# Side-chain swaps in an antibody against a transcriptional repressor domain

The target is the C-terminal region of a transcriptional repressor from Flavobacteriaceae: MVYPLYNDGNVYTILENTFLNSLKSFSLYEKKHGCPTNNLINEIGDHEKVYQRALKNIIEEWKTALIDLLERGKAENSIKKDISSTAVAVYLISSFEGIRGIRKLYDDDIVINDYLNGLSIYLKQLKH

The starting design is an antibody Fv: VH: DVKLQESGGGSVKLGGSLKLSCVVSGFSIRYLAMSWVRQTPEKRLELVAVIYYDESNKYYPDNVKGRFTISRDNAENTLYLQMSSLKSEDTALYYCARLPGPFRPDAYWGQGTSVTVSS VL: DIQLTQSPASLAVSLGQRATISCRASQSVILYGNKLLHWYQHKPGQPPKLLIKYIDELVSGVPARFSGSGSGTDFTLNIHPVEEEDTATYYCQHSLAYPFTFGGGTKLEIK

Backbone model:
């Protein structure tokens, strides 16, 4: 969630906890509703314009919050200054939506844990 | 200390134009969506423009679309609203605002600038 | 656009009693667990002040006598006990999709 992204503290810890907590929260929702969020975004957006605008707003607000956190990291010399915060934000959102889709193929959390390990590796590449 | 300071309001004839400004201090608008909200004489609150962090991404409700233009100057931390073809129903107190959204809980409002449209 | 209908339009309440203000949305403002409805207090000569965020989360510094509740399309702001300084107009606002819209307002007066 975007609200935790505006907390003080270590940028990498905030990023990892935000994605971990979001994955935990959506697990119960996805069991109840079936298909992964990629299907919901594409199918609902195609059929109902008000919900398409709502999903766009959610994604844009999430992207903006990630950009703000990454720019704070650059100012604090914890994030490399020569990376595109907008590109990284889109990549993080896309990877999160992707793993939510993939997880539905499995009964356990092994693939989620692999995703989180990969996320940790990716985030370390942003270190200044 | 957060402060949003609107200016540029006043009296104008039907069909006229005004440009409102909002200087923001205490936080950067660089990566935030910012809005103009007006309070009508009937005490209704209406969003009249929003601009995303990227200036090419803007939204206007139908009743002002084509007549109002929102813009931003991130270097001056300033938000603008260009109003043209003004109608009597545009008479209102205009606020510069950051509204709470899906992921940002904070709300910031200026004091407002008054716009009166008369025949 | 999503319409928010507030009721009542005005309310007179005795000091110390409970004020209850309703807001109904033309469609759900809860999307994937995001509770996209907020409450403001607006006093003359001041900008609107956020009281309740995300249906039921009290904003820091707001007295505990304010509370919010609801789900789906029906939401409530409660003030108990009502105090003299609560004389104001109260608005609900959704943040589901642009345009974000506001309820028509509820004017609270103390008898």
């Amino acid at each position: 969630m975007v609200y935790p992204l505006y907390n003080d503290g270590n940028v990498y810890t905030i990023l990892e906890n935000t994605f971990l907590n979001s994955l935990k929260s959506f697990s119960l929702y996805e069991k109840k509703h079936g298909c992964p969020t990629n299907n919901l975004i594409n199918e609902i957006g195609d059929h109902e314009k008000v919900y398409q605008r709502a999903l766009k707003n959610i994604i844009e607000e999430w992207k903006t919050a990630l950009i703000d956190l990454l720019e704070r990291g650059k100012a604090e010399n914890s994030i490399k200054k020569d990376i595109s915060s907008t590109a990284v934000a889109v990549y993080l959102i896309s990877s999160f939506e992707g793993i939510r889709g993939i997880r539905k193929l499995y009964d356990d959390d092994i693939v989620i844990n692999d995703y989180l390990n990969g996320l940790s590796i990716y985030l370390k590449q942003l270190k200044h | 200390d957060v402060k949003l300071q609107e200016s540029g309001g006043g009296s104008v004839k039907l069909g006229g134009s005004l440009k409102l400004s909002c200087v923001v201090s205490g936080f950067s608008i660089r990566y935030l969506a910012m809005s103009w909200v007006r309070q009508t004489p009937e005490k209704r609150l209406e969003l009249v423009a929003v601009i995303y962090y990227d200036e090419s991404n803007k939204y206007y409700p139908d009743n002002v679309k084509g007549r109002f233009t929102i813009s931003r100057d991130n270097a001056e931390n300033t938000l603008y609203l260009q109003m043209s073809s003004l109608k009597s129903e545009d008479t209102a107190l205009y606020y510069c605002a950051r509204l709470p959204g899906p992921f940002r809980p904070d709300a910031y409002w200026g004091q407002g600038t008054s716009v009166t449209v008369s025949s | 656009d999503i319409q928010l209908t507030q009721s009542p339009a005005s309310l007179a309440v005795s000091l110390g009693q409970r004020a209850t203000i309703s807001c109904r949305a033309s469609q759900s403002v809860i999307l994937y667990g995001n509770k996209l409805l907020h409450w403001y207090q607006h006093k003359p000569g001041q900008p609107p002040k956020l009281l309740i965020k995300y249906i039921d989360e009290l904003v820091s510094g707001v007295p505990a006598r304010f509370s919010g509740s609801g789900s789906g399309t029906d939401f409530t702001l409660n003030i108990h006990p009502v105090e003299e300084e609560d004389t104001a107009t109260y608005y609900c606002q959704h943040s589901l999709a642009y345009p974000f819209t506001f309820g028509g307002g509820t004017k609270l007066e103390i008898k």

All structures and outcomes here come from prediction, not measurement. Numbering is sequential along each chain. Binder residues are marked VH or VL, and unmarked residues are the target's.

The Fv lies along a helical stretch of the target. VL covers V50 to I58, while VH continues to I67 and E71. In the middle, CDR-H3 sets VH P102 and VH F103 against I58 and E61, and VH R98 forms a salt bridge with E61. Each variant is built on the incumbent, the best design so far, and its swaps are kept only if it does better.

Variant 1. VH N57→R replaces a CDR-H2 hydrogen bond partner of K56, and VL S28→F replaces a CDR-L1 serine that grazes Y51. Computed binding is about the same. The arginine forms a salt bridge with E60 and the phenylalanine a backbone hydrogen bond with Y51, perhaps merely offsetting the lost bond.

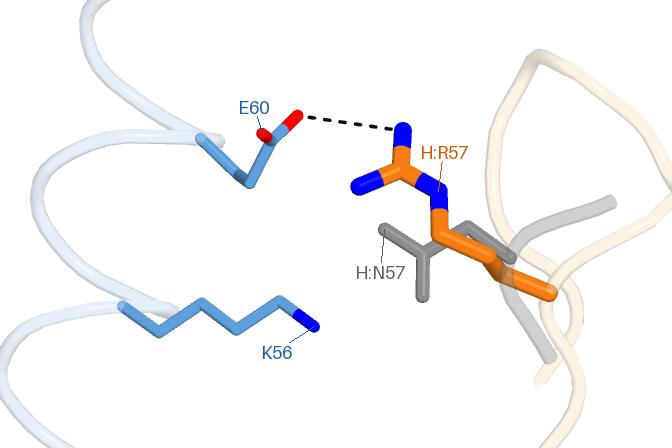
VH N57→R near K56 and E60, with the old side chain gray, the new one orange and target residues blue. Throughout, dashed lines are the polar contacts of just the one model drawn; the text follows the consensus of the predictions, so the two can differ.

Variant 2. VH P102→S and VH P105→M replace CDR-H3 prolines, the first lying against I58 and E61, the second against Y3. The pair is expected to make little difference. Serine keeps I58 and the loop gains backbone hydrogen bonds to E61, but methionine only brushes Y6 and VH F103 leaves W62. Gains and losses may cancel.

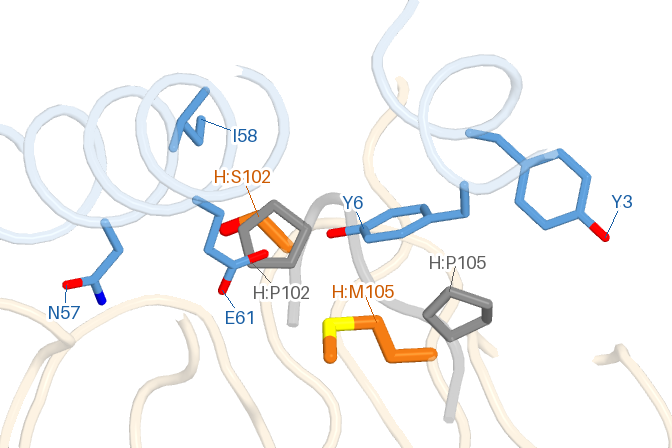
VH P102→S and VH P105→M with target Y3, Y6, N57, I58 and E61.

Variant 3. VL Y98→L changes a CDR-L3 tyrosine that rests on target N57 and makes a backbone hydrogen bond with R53. It outperforms the start in silico and becomes the incumbent. The backbone bond survives, while VL D1 gains a salt bridge with R53, VH N57 bonds to E60 and VH Y53 reaches T86. A smaller side chain may let its neighbors settle closer.

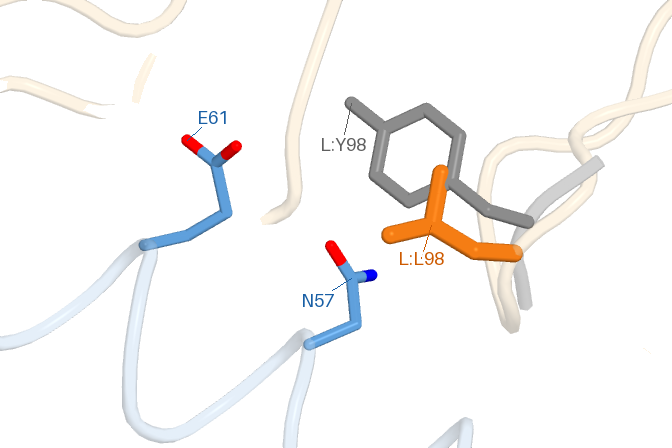
VL Y98→L with target N57 and E61.

Variant 4. In CDR-H1, VH Y31→R replaces a ring lying on I67 and E71. Computed binding goes down. Arginine keeps E71 and forms a salt bridge with D68, but loses I67. An exposed charge pair, competing with water, probably cannot repay that hydrophobic packing.

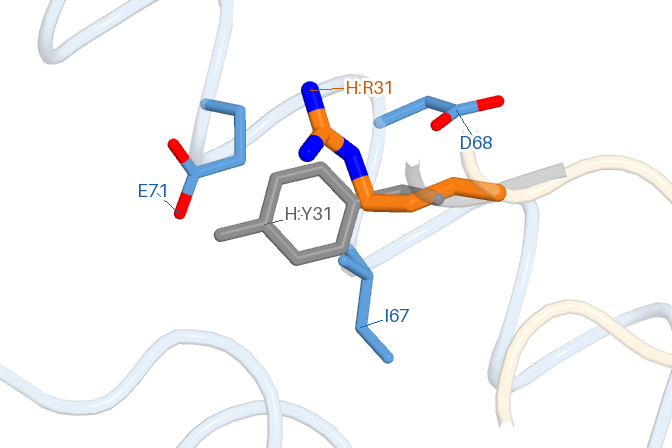
VH Y31→R with I67, D68 and E71.

Variant 5. VH P105→L alters the CDR-H3 proline that now touches Y6. This is expected to hurt. No reliable pose emerges, so contacts cannot explain why. Methionine was tolerated here in variant 2, so lost proline rigidity is unlikely to be the whole story.

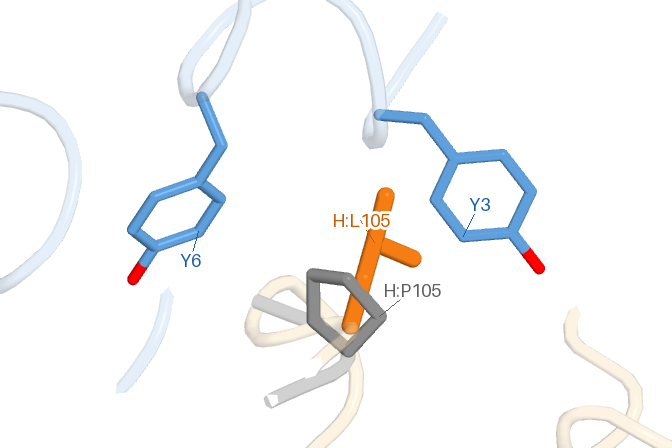
VH P105→L with Y3 and Y6.

Variant 6. VH Y53→F changes a CDR-H2 contact with K63, I67 and T86, while VH F103→I replaces the ring nestled among V2, L5, I58, E61, W62 and A65. The variant underperforms in silico. The new phenylalanine touches T64, and isoleucine retains only E61 and W62. Poorer filling of that largely hydrophobic pocket is plausible, though this pair alone cannot assign blame.

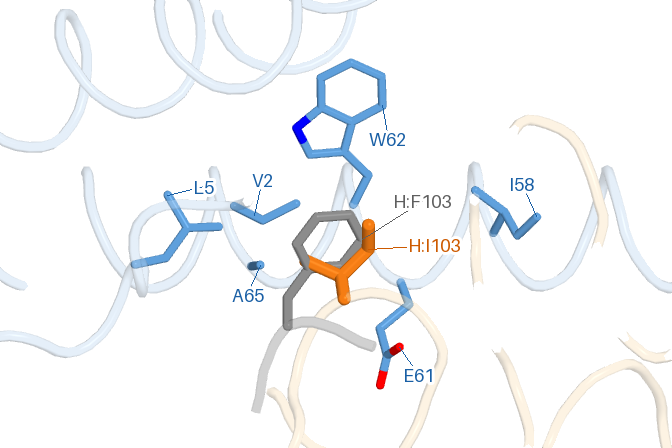
VH F103→I with V2, L5, I58, E61, W62 and A65.

Variant 7. VH Y53→F now comes alone, removing the hydroxyl from the ring beside K63, I67 and T86. Computed binding holds roughly steady. Phenylalanine lies against K63, T64 and I67, so the hydroxyl seems dispensable, which points to VH F103→I as the likely liability in variant 6.

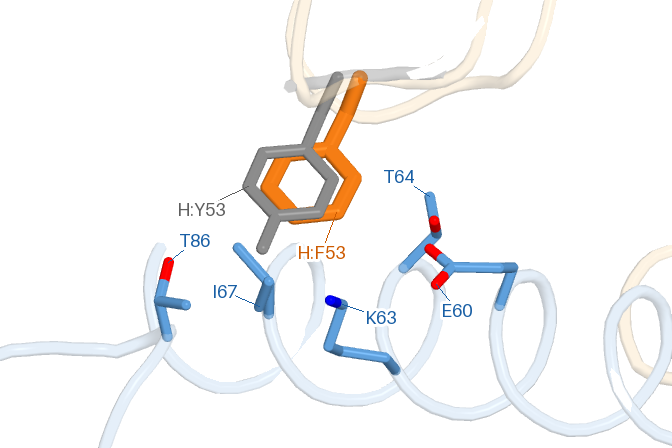
VH Y53→F with E60, K63, T64, I67 and T86.

Variant 8. VH L99→F enlarges a CDR-H3 residue with no consistent target contact. Computed binding goes up, and the swap is kept. Phenylalanine makes no lasting contact either, but VH Y52 gains a hydrogen bond to target N57 and VH Y53 trades T86 for T64. The benefit is presumably indirect, perhaps through support of the binding loops.

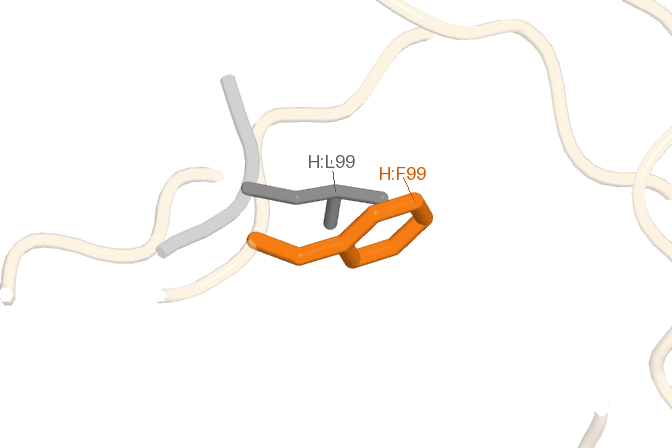
VH L99→F, with no target residue close enough to draw.

Variant 9. VH Y53→F returns on the new incumbent, where the tyrosine meets K63, T64 and I67. The two designs perform about equally in silico. The ring keeps T64 and I67, again suggesting that packing matters more than the hydroxyl.

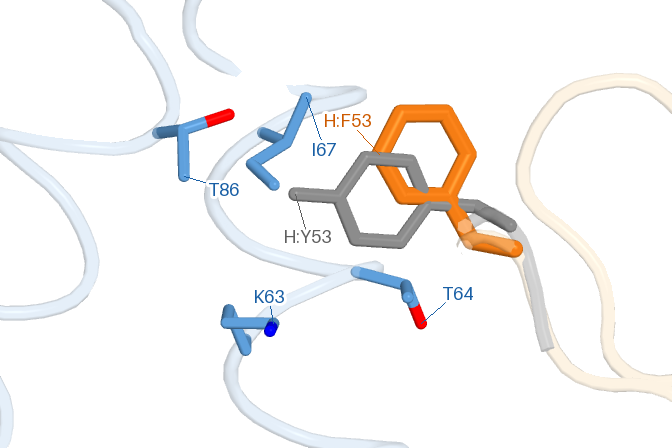
VH Y53→F with K63, T64, I67 and T86.

Variant 10. VH R104→Y replaces a CDR-H3 arginine that touches A65 and forms a salt bridge with D68, and VL N34→H replaces a CDR-L1 residue skimming V2 and I58. Together they are expected to help, and both join the incumbent. Tyrosine rests on Y6, histidine rests on I58, and VL Q27 gains a hydrogen bond to H47. Ring packing may outweigh the lost salt bridge, but neither swap can be credited alone.

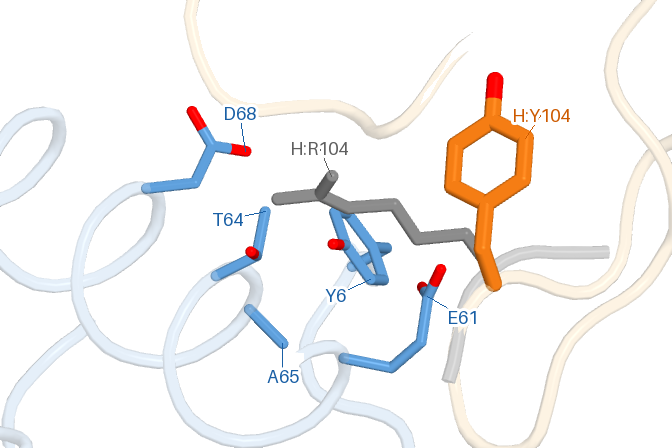
VH R104→Y with Y6, E61, T64, A65 and D68.

Variant 11. VH A33→R and VL G33→F enlarge small residues in CDR-H1 and CDR-L1. The alanine just reaches E61, and the glycine M1 and Y29. Computed binding goes down sharply. Arginine bonds to target N57 and E61 and phenylalanine meets F26, while VH Y52 loses its bond to target N57. The contacts do not readily explain so large a drop, though crowding or loop strain might.

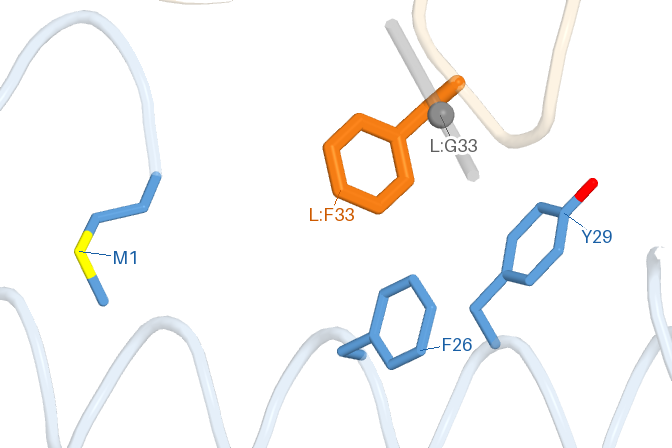
VL G33→F with M1, F26 and Y29.

Variant 12. VH Y52→K replaces the CDR-H2 tyrosine that lies on E60 and hydrogen-bonds to target N57. It underperforms badly in silico. Lysine touches E60 without forming a salt bridge, and the hydrogen bond disappears. A flexible chain probably cannot match a ring that both packs and positions a hydroxyl.

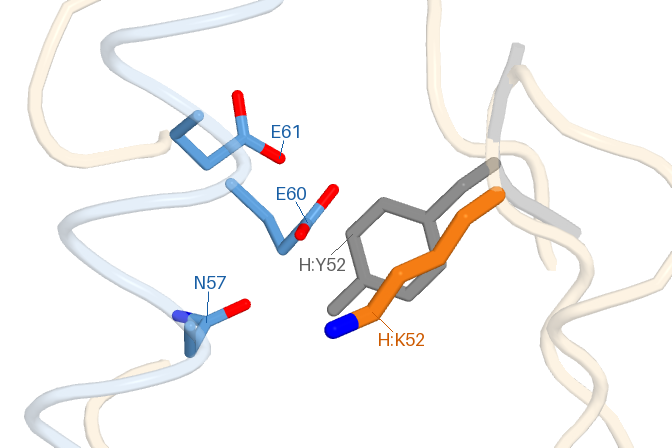
VH Y52→K with target N57, E60 and E61.

Variant 13. In CDR-L1, VL Y32→R changes a tyrosine that sits against F26 and L55 and hydrogen-bonds to R100. The swap is expected to hurt greatly, and the complex cannot be placed with confidence. A positive charge likely suits neither the hydrophobic patch nor the neighboring R100.

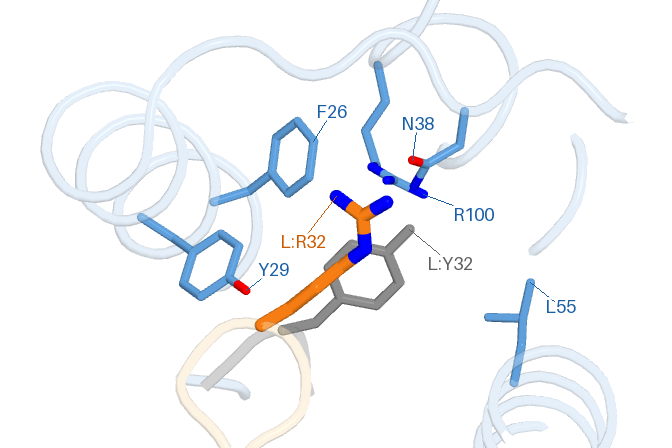
VL Y32→R overlaid on the incumbent's pose, with F26, Y29, N38, L55 and R100.

Variant 14. VL S28→T adds a methyl group to a CDR-L1 residue now lacking stable target contact. Computed binding hardly moves. Threonine also stays clear, although VH F103 loses I58 and VL Q27 its bond to H47. Taken with variant 1, this suggests a tolerant position.

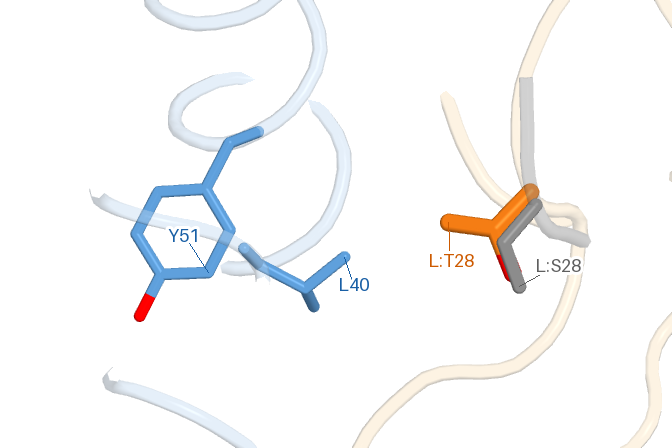
VL S28→T with L40 and Y51.

Variant 15. VH L32→H alters a CDR-H1 leucine in faint contact with Y6 and T64. It underperforms the incumbent in silico. Histidine only grazes T64, and although VH Y104 gains a hydrogen bond to D68, VH Y31 leaves E71 and VH R98 loses its salt bridge with E61. The more polar ring may unsettle these neighbors.

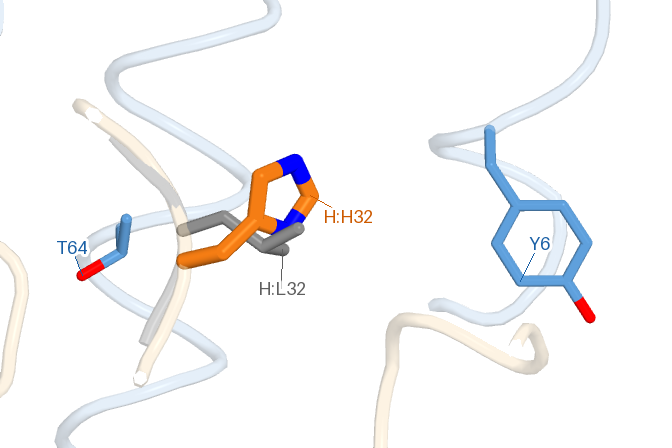
VH L32→H with Y6 and T64.

Variant 16. VH R98→Y replaces the CDR-H3 arginine paired with E61. Computed binding goes down steeply, and no dependable pose is found. Tyrosine cannot supply the positive charge, so losing that salt bridge is the likely cause, consistent with variant 15.

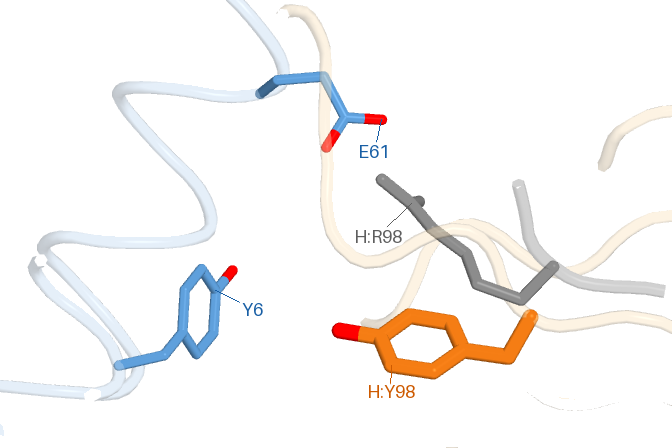
VH R98→Y overlaid on the incumbent's pose, with Y6 and E61.

The best design is variant 10, carrying VL Y98→L, VH L99→F, VH R104→Y and VL N34→H. It far outperforms the start in silico, and its predicted interface is moderately confident.

Its sequence is: VH: DVKLQESGGGSVKLGGSLKLSCVVSGFSIRYLAMSWVRQTPEKRLELVAVIYYDESNKYYPDNVKGRFTISRDNAENTLYLQMSSLKSEDTALYYCARFPGPFYPDAYWGQGTSVTVSS VL: DIQLTQSPASLAVSLGQRATISCRASQSVILYGHKLLHWYQHKPGQPPKLLIKYIDELVSGVPARFSGSGSGTDFTLNIHPVEEEDTATYYCQHSLALPFTFGGGTKLEIK

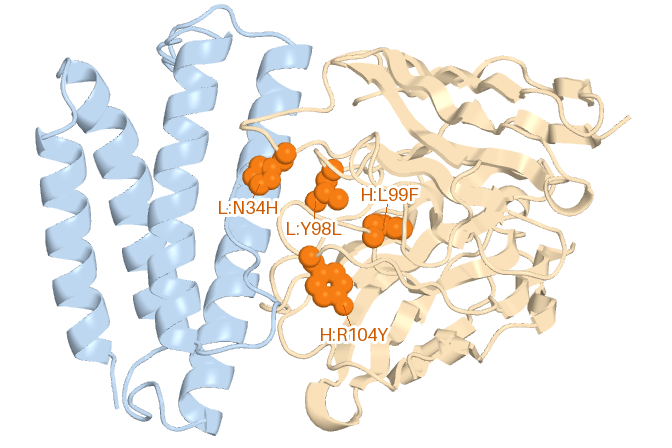
The final complex, with the target pale blue, the binder pale orange and side chains that differ from the start as orange spheres.

Against this target, the predictions favor aromatic packing around a well-placed charge pair, VH R98 with E61. They favor tyrosines that both pack and hydrogen-bond: VH Y52 against target N57 and E60, and VL Y32 against F26, L55 and R100. Rings also suit VH 103, in the pocket by I58 and W62, and VH 31 and VH 53, over I67, with the hydroxyl optional at VH 53. Leucine at VL 98 and phenylalanine at VH 99 seem to help indirectly, while VH Y104 and VL H34 are supported only as a pair.

The predictions argue against trading the interface tyrosines for arginine or lysine, putting histidine at VH 32, or enlarging VH A33 and VL G33 together. A new salt bridge is no guarantee of better computed binding, especially when it costs existing packing.